Interviewer: The target is a RelE/ParE family toxin from a type II toxin-antitoxin system of Planctomycetota: MAQLRWSLQAAQDLEDICEFLARNSPQFACVFAQRAMTIIESIPDQPRLGSIVPEYNRPELRERLLYNYRIIYRLHGETVQIVTITHGARLLASDLLSEDG

The starting binder is a nanobody: QVQLQESGGGLVQAGGSLRLSCAASGNTSGIFMMGWYRQAPGKEREFVAGIIGSGTSYADSVKGRFTISRDNAKNTVYLQMNSLKPEDTAVYYCAARFPSEPQRYWGQGTQVTVSS

Folding the sequences together gives this model.
């Protein structure tokens, strides 16, 4: 009964990335979206496959890579929450851990 | 290319329920996000709820009261709105996104009015 949830930030990140990519290459925006969803929809089946996010080093905070983007997700019981999708060179927001509290 | 048609709006007392529907027609293949936004008079349009693949997302103000769902066979997305409050009064818009396009497609909107 695992659920896939998207934080508001992650949903907006996906939209922003696709909007950005589509302005320059509509075809690549489609490829990106398809591959992102393939990875994300696979997470509930193998939730520990993603690497622990090194900035926080907490076993419940994981990442998968797609091109130069990090798909950051949190494991909590029956839920996989997509936390953010961010460019690999970007510093993570300090409040990622506070979304639980 | 894609047309979105909302229905189910109306007048309801506080504490009541409504179910909105959004039927998508035309070229619907490739839609990767569908959802609901709302706009109260004098305010910016704000996100309410969305479906992305098998996952859902909700604005904090509606969590626990609203439920989004989808019937893929009918290309229809639903918003079940329970425990309605006067602050939920707005025009509710259905939206859809294709990854190849930078803009969202919007429906015409349906009015929801919650009286005290």
């Amino acid at each position: 009964m695992a659920q896939l949830r998207w934080s508001l930030q992650a949903a907006q990140d996906l939209e922003d990335i696709c909007e950005f990519l589509a302005r320059n290459s509509p075809q690549f925006a489609c490829v990106f979206a398809q591959r992102a969803m393939t990875i994300i929809e696979s997470i509930p089946d193998q939730p520990r496959l993603g690497s622990i996010v090194p900035e926080y080093n907490r076993p419940e905070l994981r990442e998968r890579l797609l091109y130069n983007y990090r798909i950051i997700y949190r494991l909590h019981g029956e839920t996989v929450q997509i936390v953010t999708i961010t460019h690999g060179a970007r510093l993570l927001a300090s409040d990622l851990l506070s979304e639980d509290g | 290319q894609v047309q979105l048609q909302e229905s189910g709006g109306g007048l309801v007392q506080a504490g009541g329920s409504l179910r909105l529907s959004c039927a998508a027609s035309g070229n619907t293949s490739g839609i990767f996000m569908m959802g609901w936004y709302r706009q109260a008079p004098g305010k910016e349009r704000e996100f309410v709820a969305g479906i992305i693949g098998s996952g859902t997302s909700y604005a904090d103000s509606v969590k626990g009261r609203f439920t989004i769902s989808r019937d893929n066979a009918k290309n229809t997305v639903y918003l079940q709105m329970n425990s309605l409050k006067p602050e939920d009064t707005a025009v509710y818009y259905c939206a859809a996104r294709f990854p190849s396009e930078p803009q969202r497609y919007w429906g015409q909107g349906t009015q929801v009015t919650v009286s005290s």

With each chain numbered sequentially, rather than by an antibody scheme, where do they meet?

Designer: Every structure and binding outcome here is computed, not measured. The site combines a helical face of the target with a strand running from Leu4 to Trp6. The binder's CDR1 loop lies against target Leu14, Glu15 and Cys18, while CDR2 meets Trp6, Ala11, Met37 and Glu41. CDR3 reaches target Glu15, Arg23, Pro26, Cys30 and Ala33, and framework Phe47 rests on target Leu8.

Interviewer: Would R97K+P102S be preferred over the starting design?

Designer: Yes, it is predicted to bind far better. In CDR3, Arg97 forms a salt bridge with target Glu15, whereas Lys97 pairs with Glu19. Binder position 102 moves from target Arg23 to Glu19, and binder Met33 gains target Leu14. Engaging another acidic residue may help, but this pair cannot separate the two effects. It becomes the reference, the best design so far, on which new candidates are built.

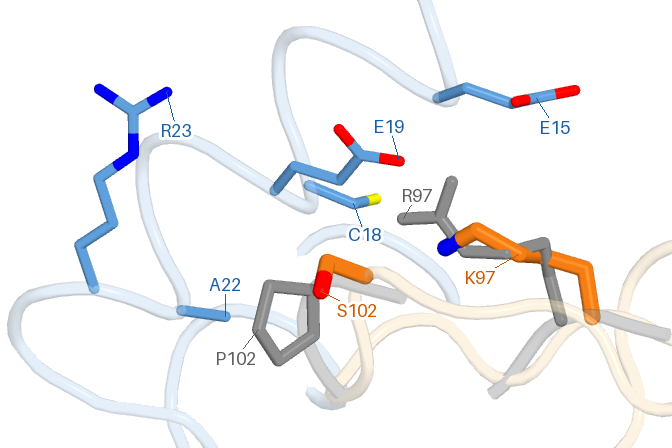
R97K+P102S near target Glu15, Glu19 and Arg23, with old side chains gray, new ones orange and target residues blue. Dashes in these pictures mark polar contacts in a single prediction; the discussion ignores those that don't recur across predictions.

Interviewer: Is G53S+G55S harmful or helpful to the complex?

Designer: Very harmful, by prediction. In CDR2, Gly53 grazes target Met37 and Glu41, and Gly55 grazes Leu4, Trp6 and Glu41. With serines, the binder cannot be placed reliably. The loop may need glycine's small size or backbone freedom at one or both positions.

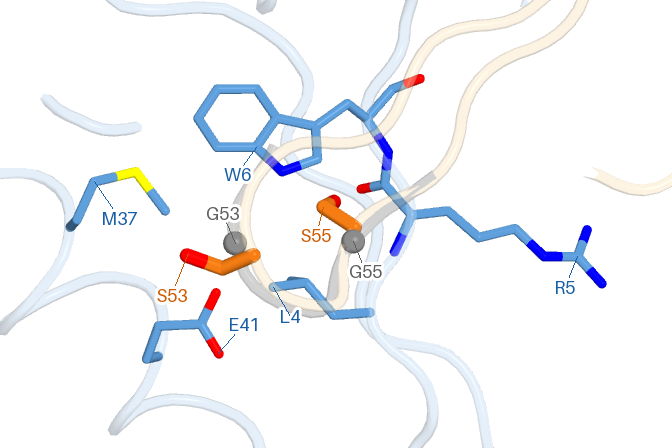
G53S+G55S laid onto the earlier pose, near target Leu4, Trp6, Met37 and Glu41.

Interviewer: Is S100I tolerated without loss of affinity?

Designer: No, predicted affinity falls sharply. Binder Ser100 rests against target Pro26, and isoleucine adds Cys30. However, binder Phe32 loses target Cys18 and Ala33, and binder Ser102 loses Glu19. The extra bulk seems to disturb neighbouring contacts.

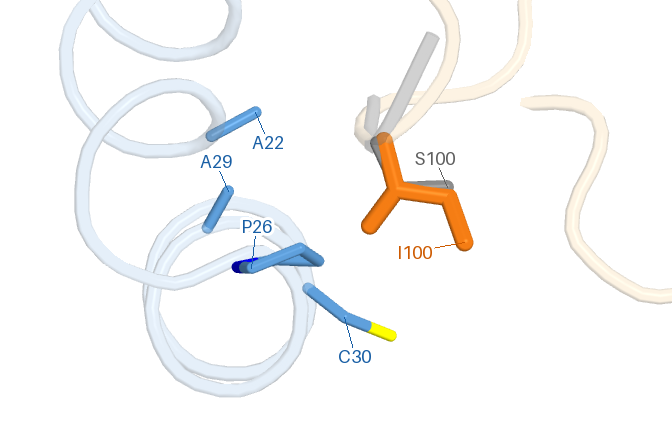
S100I beside target Pro26 and Cys30.

Interviewer: Tell me whether M33E+G53S gains or loses affinity.

Designer: It is predicted to lose a great deal. Binder Met33 lies against target Leu14 and Glu15, with Gly53 near target Met37, but the candidate has no dependable bound arrangement. Glu33 might repel target Glu15, or Ser53, shared with the earlier glycine pair, might be responsible.

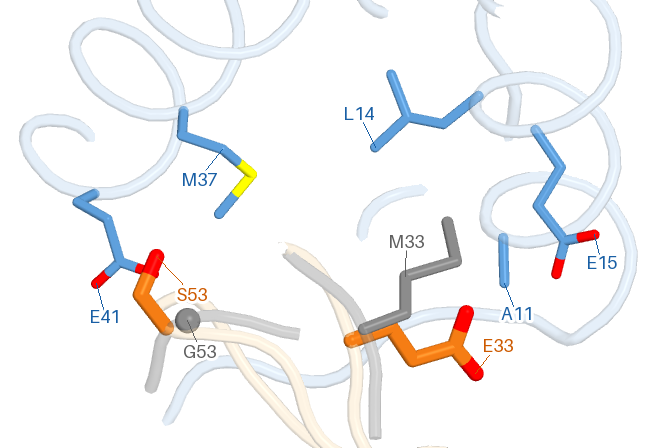
M33E+G53S laid onto the earlier pose, near target Leu14, Glu15, Met37 and Glu41.

Interviewer: Would P99I+S100T be preferred over the reference?

Designer: No, the reference is expected to bind better. Binder Ile99 keeps proline's contacts with target Cys18, Cys30 and Ala33, but Thr100 only skims target Pro26. In CDR1, Phe32 and Met33 also lose contacts, suggesting that one or both branched side chains alter how the loops sit.

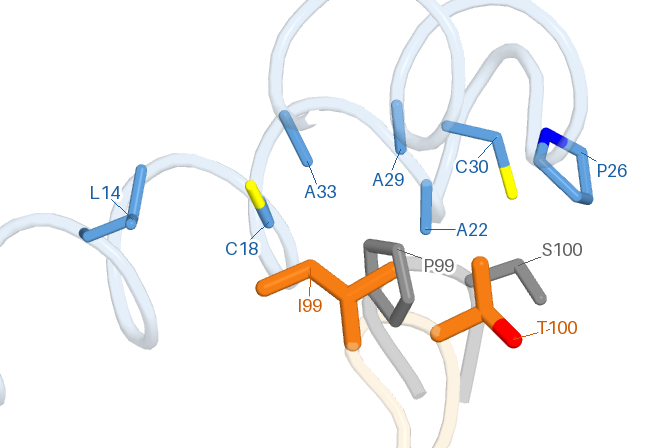
P99I+S100T near target Cys18, Pro26, Cys30 and Ala33.

Interviewer: Is S57W+P99F harmful or helpful?

Designer: Strongly harmful in the prediction. Binder Trp57 extends serine's contact with target Trp6 to Leu8 and Ala11. Binder Phe99 keeps target Cys30 and Ala33 but loses Cys18, and CDR1 again sheds contacts. Either aromatic ring could be too large.

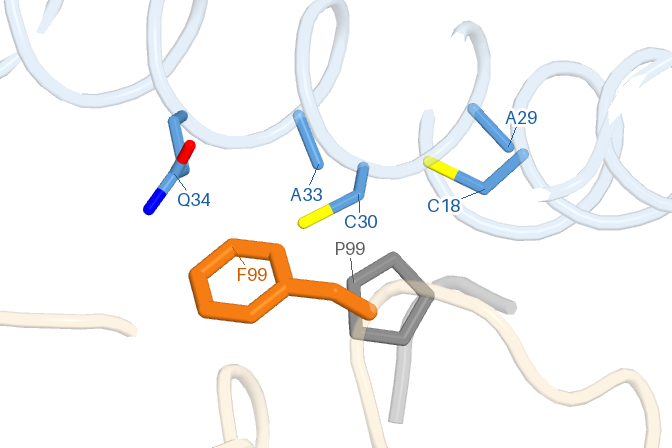
P99F near target Cys18, Cys30 and Ala33.

Interviewer: Is Y58E tolerated without loss of affinity?

Designer: Yes, and predicted affinity even improves. In CDR2, Tyr58 only brushes target Leu8, while Glu58 forms a salt bridge with target Arg5. Trading a little-used ring for a complementary charge plausibly explains the gain. This candidate becomes the reference.

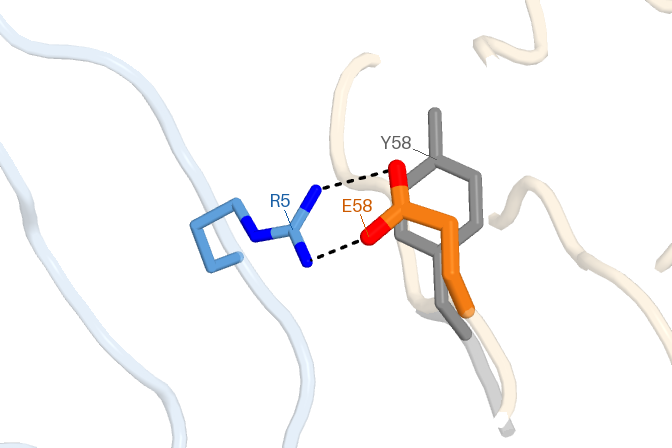
Y58E beside target Arg5.

Interviewer: On this new reference, does S100I gain or lose affinity?

Designer: It loses predicted affinity, though less severely than before. Binder Ile100 keeps target Pro26 and adds Ala22, but its neighbour Pro99 loses target Cys30. Again, a local gain seems to cost fit elsewhere.

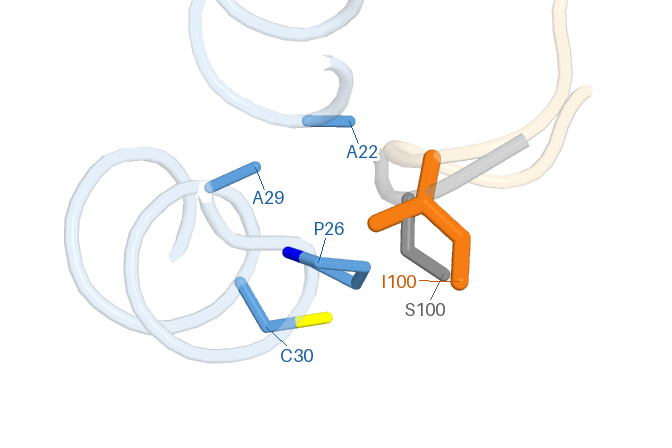
S100I near target Ala22, Pro26 and Cys30.

Interviewer: Would P99I alone be preferred over the reference?

Designer: No, the reference is predicted to bind better. Binder Pro99 nestles against target Cys18, Cys30 and Ala33, whereas isoleucine misses Cys18. Proline's compact ring probably suits this nonpolar patch and may also hold CDR3 in shape.

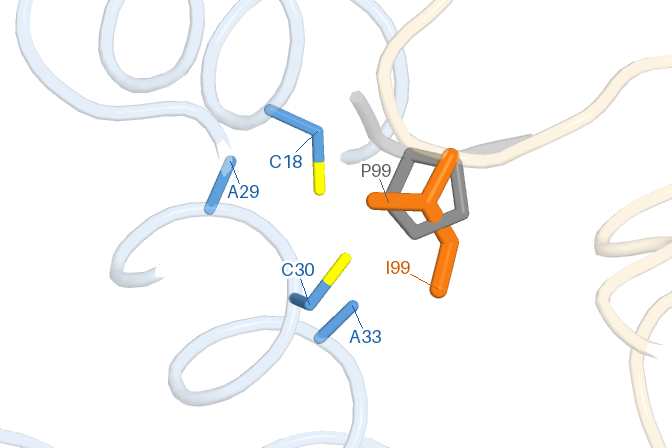
P99I near target Cys18, Cys30 and Ala33.

Interviewer: Is E58D harmful or helpful?

Designer: Neither; it is predicted to be roughly neutral. The binder's shorter Asp58 loses the salt bridge and only grazes target Arg5 and Leu8. A nearby negative charge may therefore be enough without close pairing. The reference keeps Glu58.

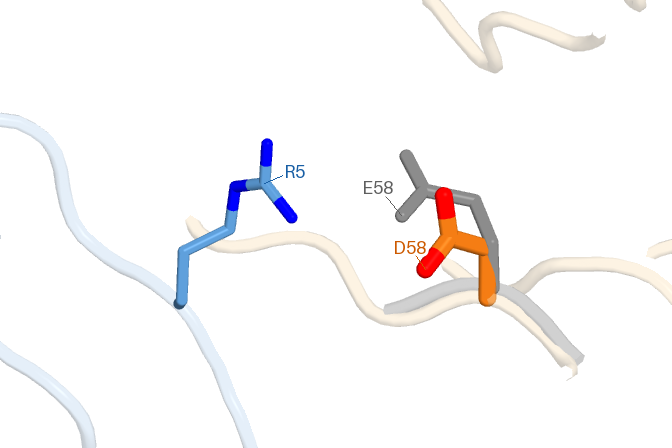
E58D beside target Arg5.

Interviewer: Is P99Y tolerated without loss of affinity?

Designer: No, computed affinity is lost. Binder Tyr99 leaves target Cys18 and Cys30 and lies against Ala33, Gln34 and Met37. Binder Phe32 also trades its usual partners for target Met37. The larger ring appears to force a different seating.

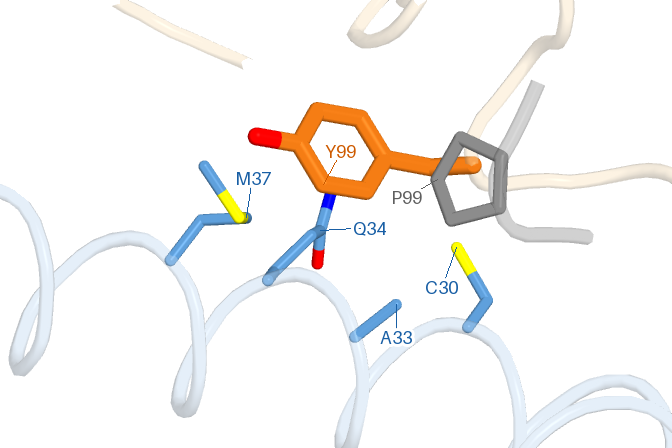
P99Y, with the old binder laid onto the new pose, near target Cys30, Ala33, Gln34 and Met37.

Interviewer: Tell me whether S102P gains or loses affinity.

Designer: Neither; predicted affinity is about unchanged, and the binder keeps Ser102. Both side chains make only glancing contact with target Glu19 here. This reversion hints that R97K drove the earlier gain. Yet the salt bridge from binder Lys97 to target Glu19 disappears without penalty, so the contacts do not fully explain that gain.

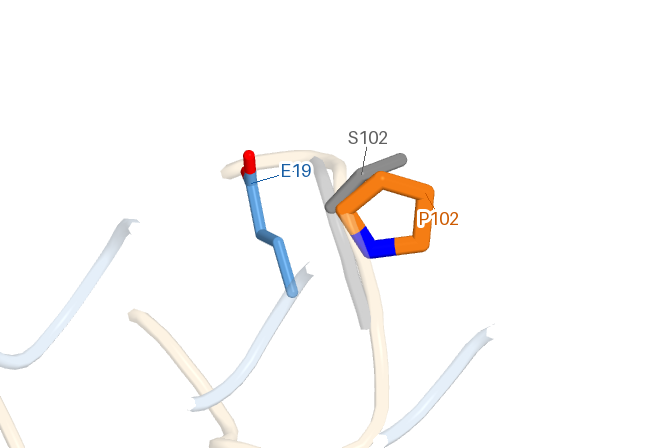
S102P beside target Glu19.

Interviewer: Would G55D be preferred over the reference?

Designer: No, the reference is expected to bind far better. Binder Gly55 sits lightly against target Leu4, Trp6 and Glu41, and with aspartate no trustworthy pose emerges. Crowding, backbone strain or repulsion from target Glu41 could each contribute.

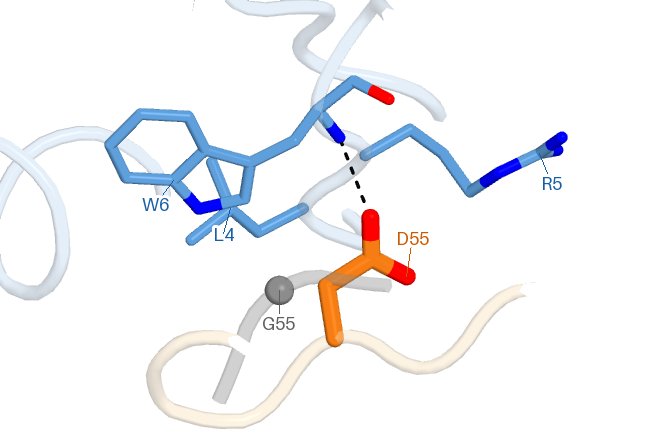
G55D near target Leu4, Arg5 and Trp6.

Interviewer: Is S102T harmful or helpful?

Designer: Neither, by prediction. Binder Thr102 makes fuller contact with target Glu19 than serine does, without evident benefit. The position seems permissive, and the reference stays.

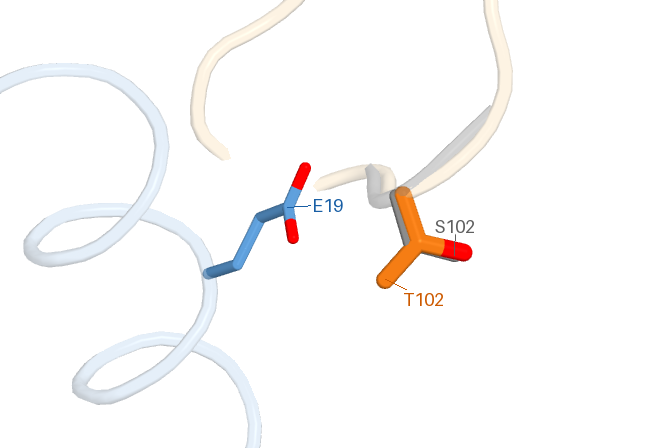
S102T beside target Glu19.

Interviewer: Is I52V tolerated without loss of affinity?

Designer: No, modelled affinity drops. In CDR2, Ile52 fits against target Trp6, Ala11 and Met37. Valine keeps the backbone hydrogen bond to target Trp6 but no longer reaches Ala11. Being a carbon smaller, it probably underfills this hydrophobic patch.

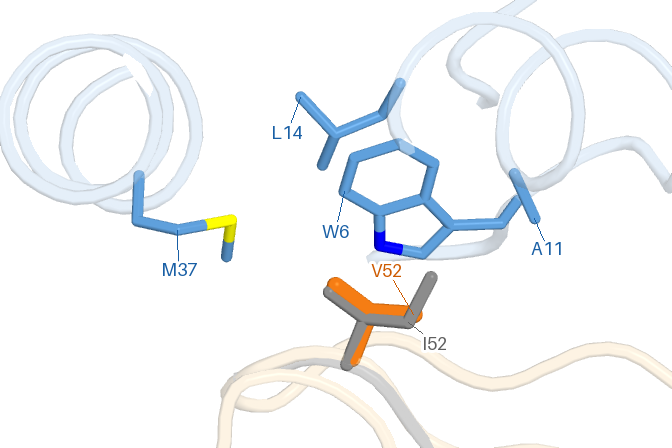
I52V near target Trp6, Ala11 and Met37.

Interviewer: Tell me whether F32L+S57G gains or loses affinity.

Designer: It gains predicted affinity and becomes the reference. Binder Leu32 keeps target Leu14 but gives up phenylalanine's contacts with Cys18 and Ala33. Binder Ser57 rests on target Trp6, whereas glycine only skims Arg5 and Trp6. These losses do not explain the gain. Smaller residues may ease the fit, but neither substitution can be credited alone.

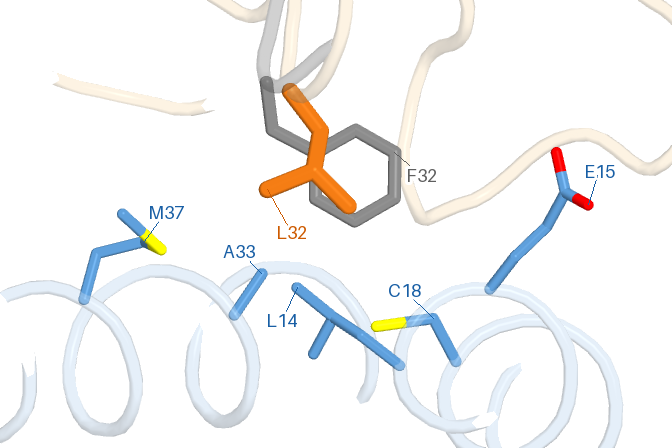
F32L near target Leu14, Cys18 and Ala33.

Interviewer: Would S54R+G57K be preferred over that reference?

Designer: No, the reference is predicted to bind far better. Binder Ser54 hydrogen-bonds to target Glu41 through both backbone and side chain. Arginine keeps only the backbone bond while leaning on target Glu41 and Pro44. Binder Lys57 adds contact with target Trp6, Leu8 and Ala11. The missing hydroxyl or the added bulk could be responsible.

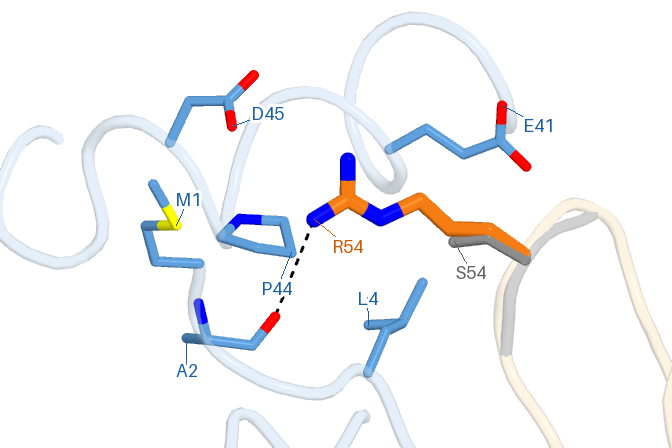
S54R near target Glu41 and Pro44.

Interviewer: Is I52L+R104Y harmful or helpful?

Designer: Very harmful, as modelled. Binder Leu52 keeps target Trp6 but loses Ala11 and Met37. In CDR3, Tyr104 replaces arginine's salt bridge to target Glu15 with a hydrogen bond. Both hydrophobic fit and charge pairing appear to suffer, though their shares are unknown.

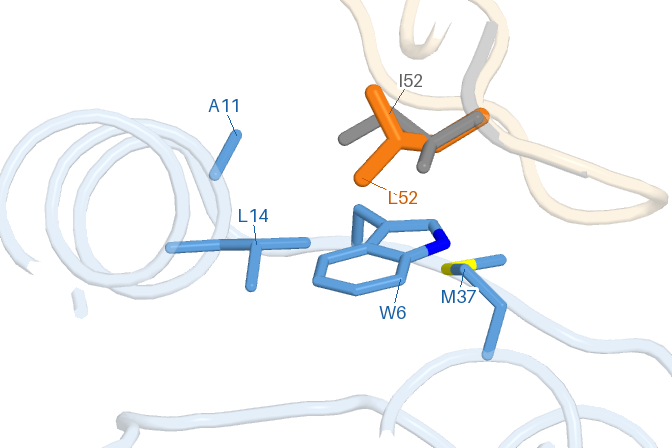
I52L near target Trp6, Ala11 and Met37.

Interviewer: Is S54G+G57D tolerated without loss of affinity?

Designer: No, the predicted loss is large. Binder Gly54 gives up the hydrogen bonds to target Glu41, while Asp57 puts a charge against nonpolar target Leu8. Binder Thr56 also loses its backbone bond to target Leu4. Either substitution could loosen CDR2.

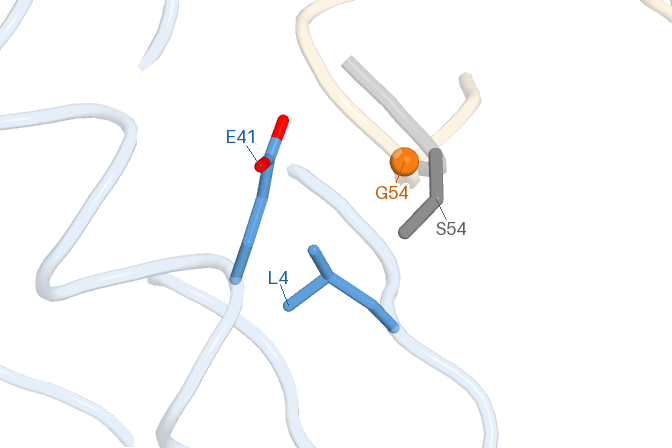
S54G near target Leu4 and Glu41.

Interviewer: Which design comes out best overall?

Designer: The one carrying F32L+S57G+Y58E+R97K+P102S. It is predicted to bind far better than the start, with a confidently modelled interface.

Its sequence is: QVQLQESGGGLVQAGGSLRLSCAASGNTSGILMMGWYRQAPGKEREFVAGIIGSGTGEADSVKGRFTISRDNAKNTVYLQMNSLKPEDTAVYYCAAKFPSESQRYWGQGTQVTVSS

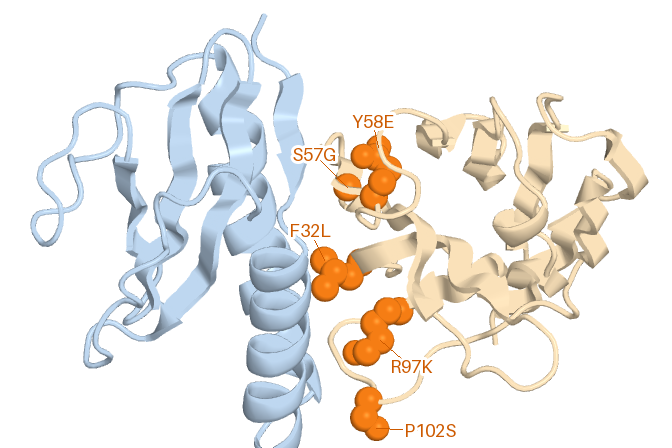
The final complex, with the target pale blue, the binder pale orange and side chains that differ from the start as orange spheres.

Interviewer: What does this target want from a binder?

Designer: The predictions favor a closely fitted CDR2. That means Ile52 against target Trp6, Ala11 and Met37, Ser54 bonding to target Glu41, and the Thr56 backbone paired with the target strand. They also favor glycine at binder position 55, possibly at 53 too, and an acidic residue at 58 facing target Arg5.

On the helical face, they favor compact Pro99 and small Ser100 in the binder, with its positive Lys97 and Arg104 near the target's acidic Glu15 and Glu19. Binder Leu32 and Met33 cover target Leu14, although Leu32 is supported only together with Gly57. Binder position 102 accepts serine, threonine or proline.

The predictions disfavor enlarging binder positions 99 or 100, shortening Ile52 or replacing Gly55. Candidates with bulky or charged residues at 57 also fare poorly, always alongside another substitution. Extra contacts from one side chain often come with losses elsewhere, so the fit of the whole interface is the better guide.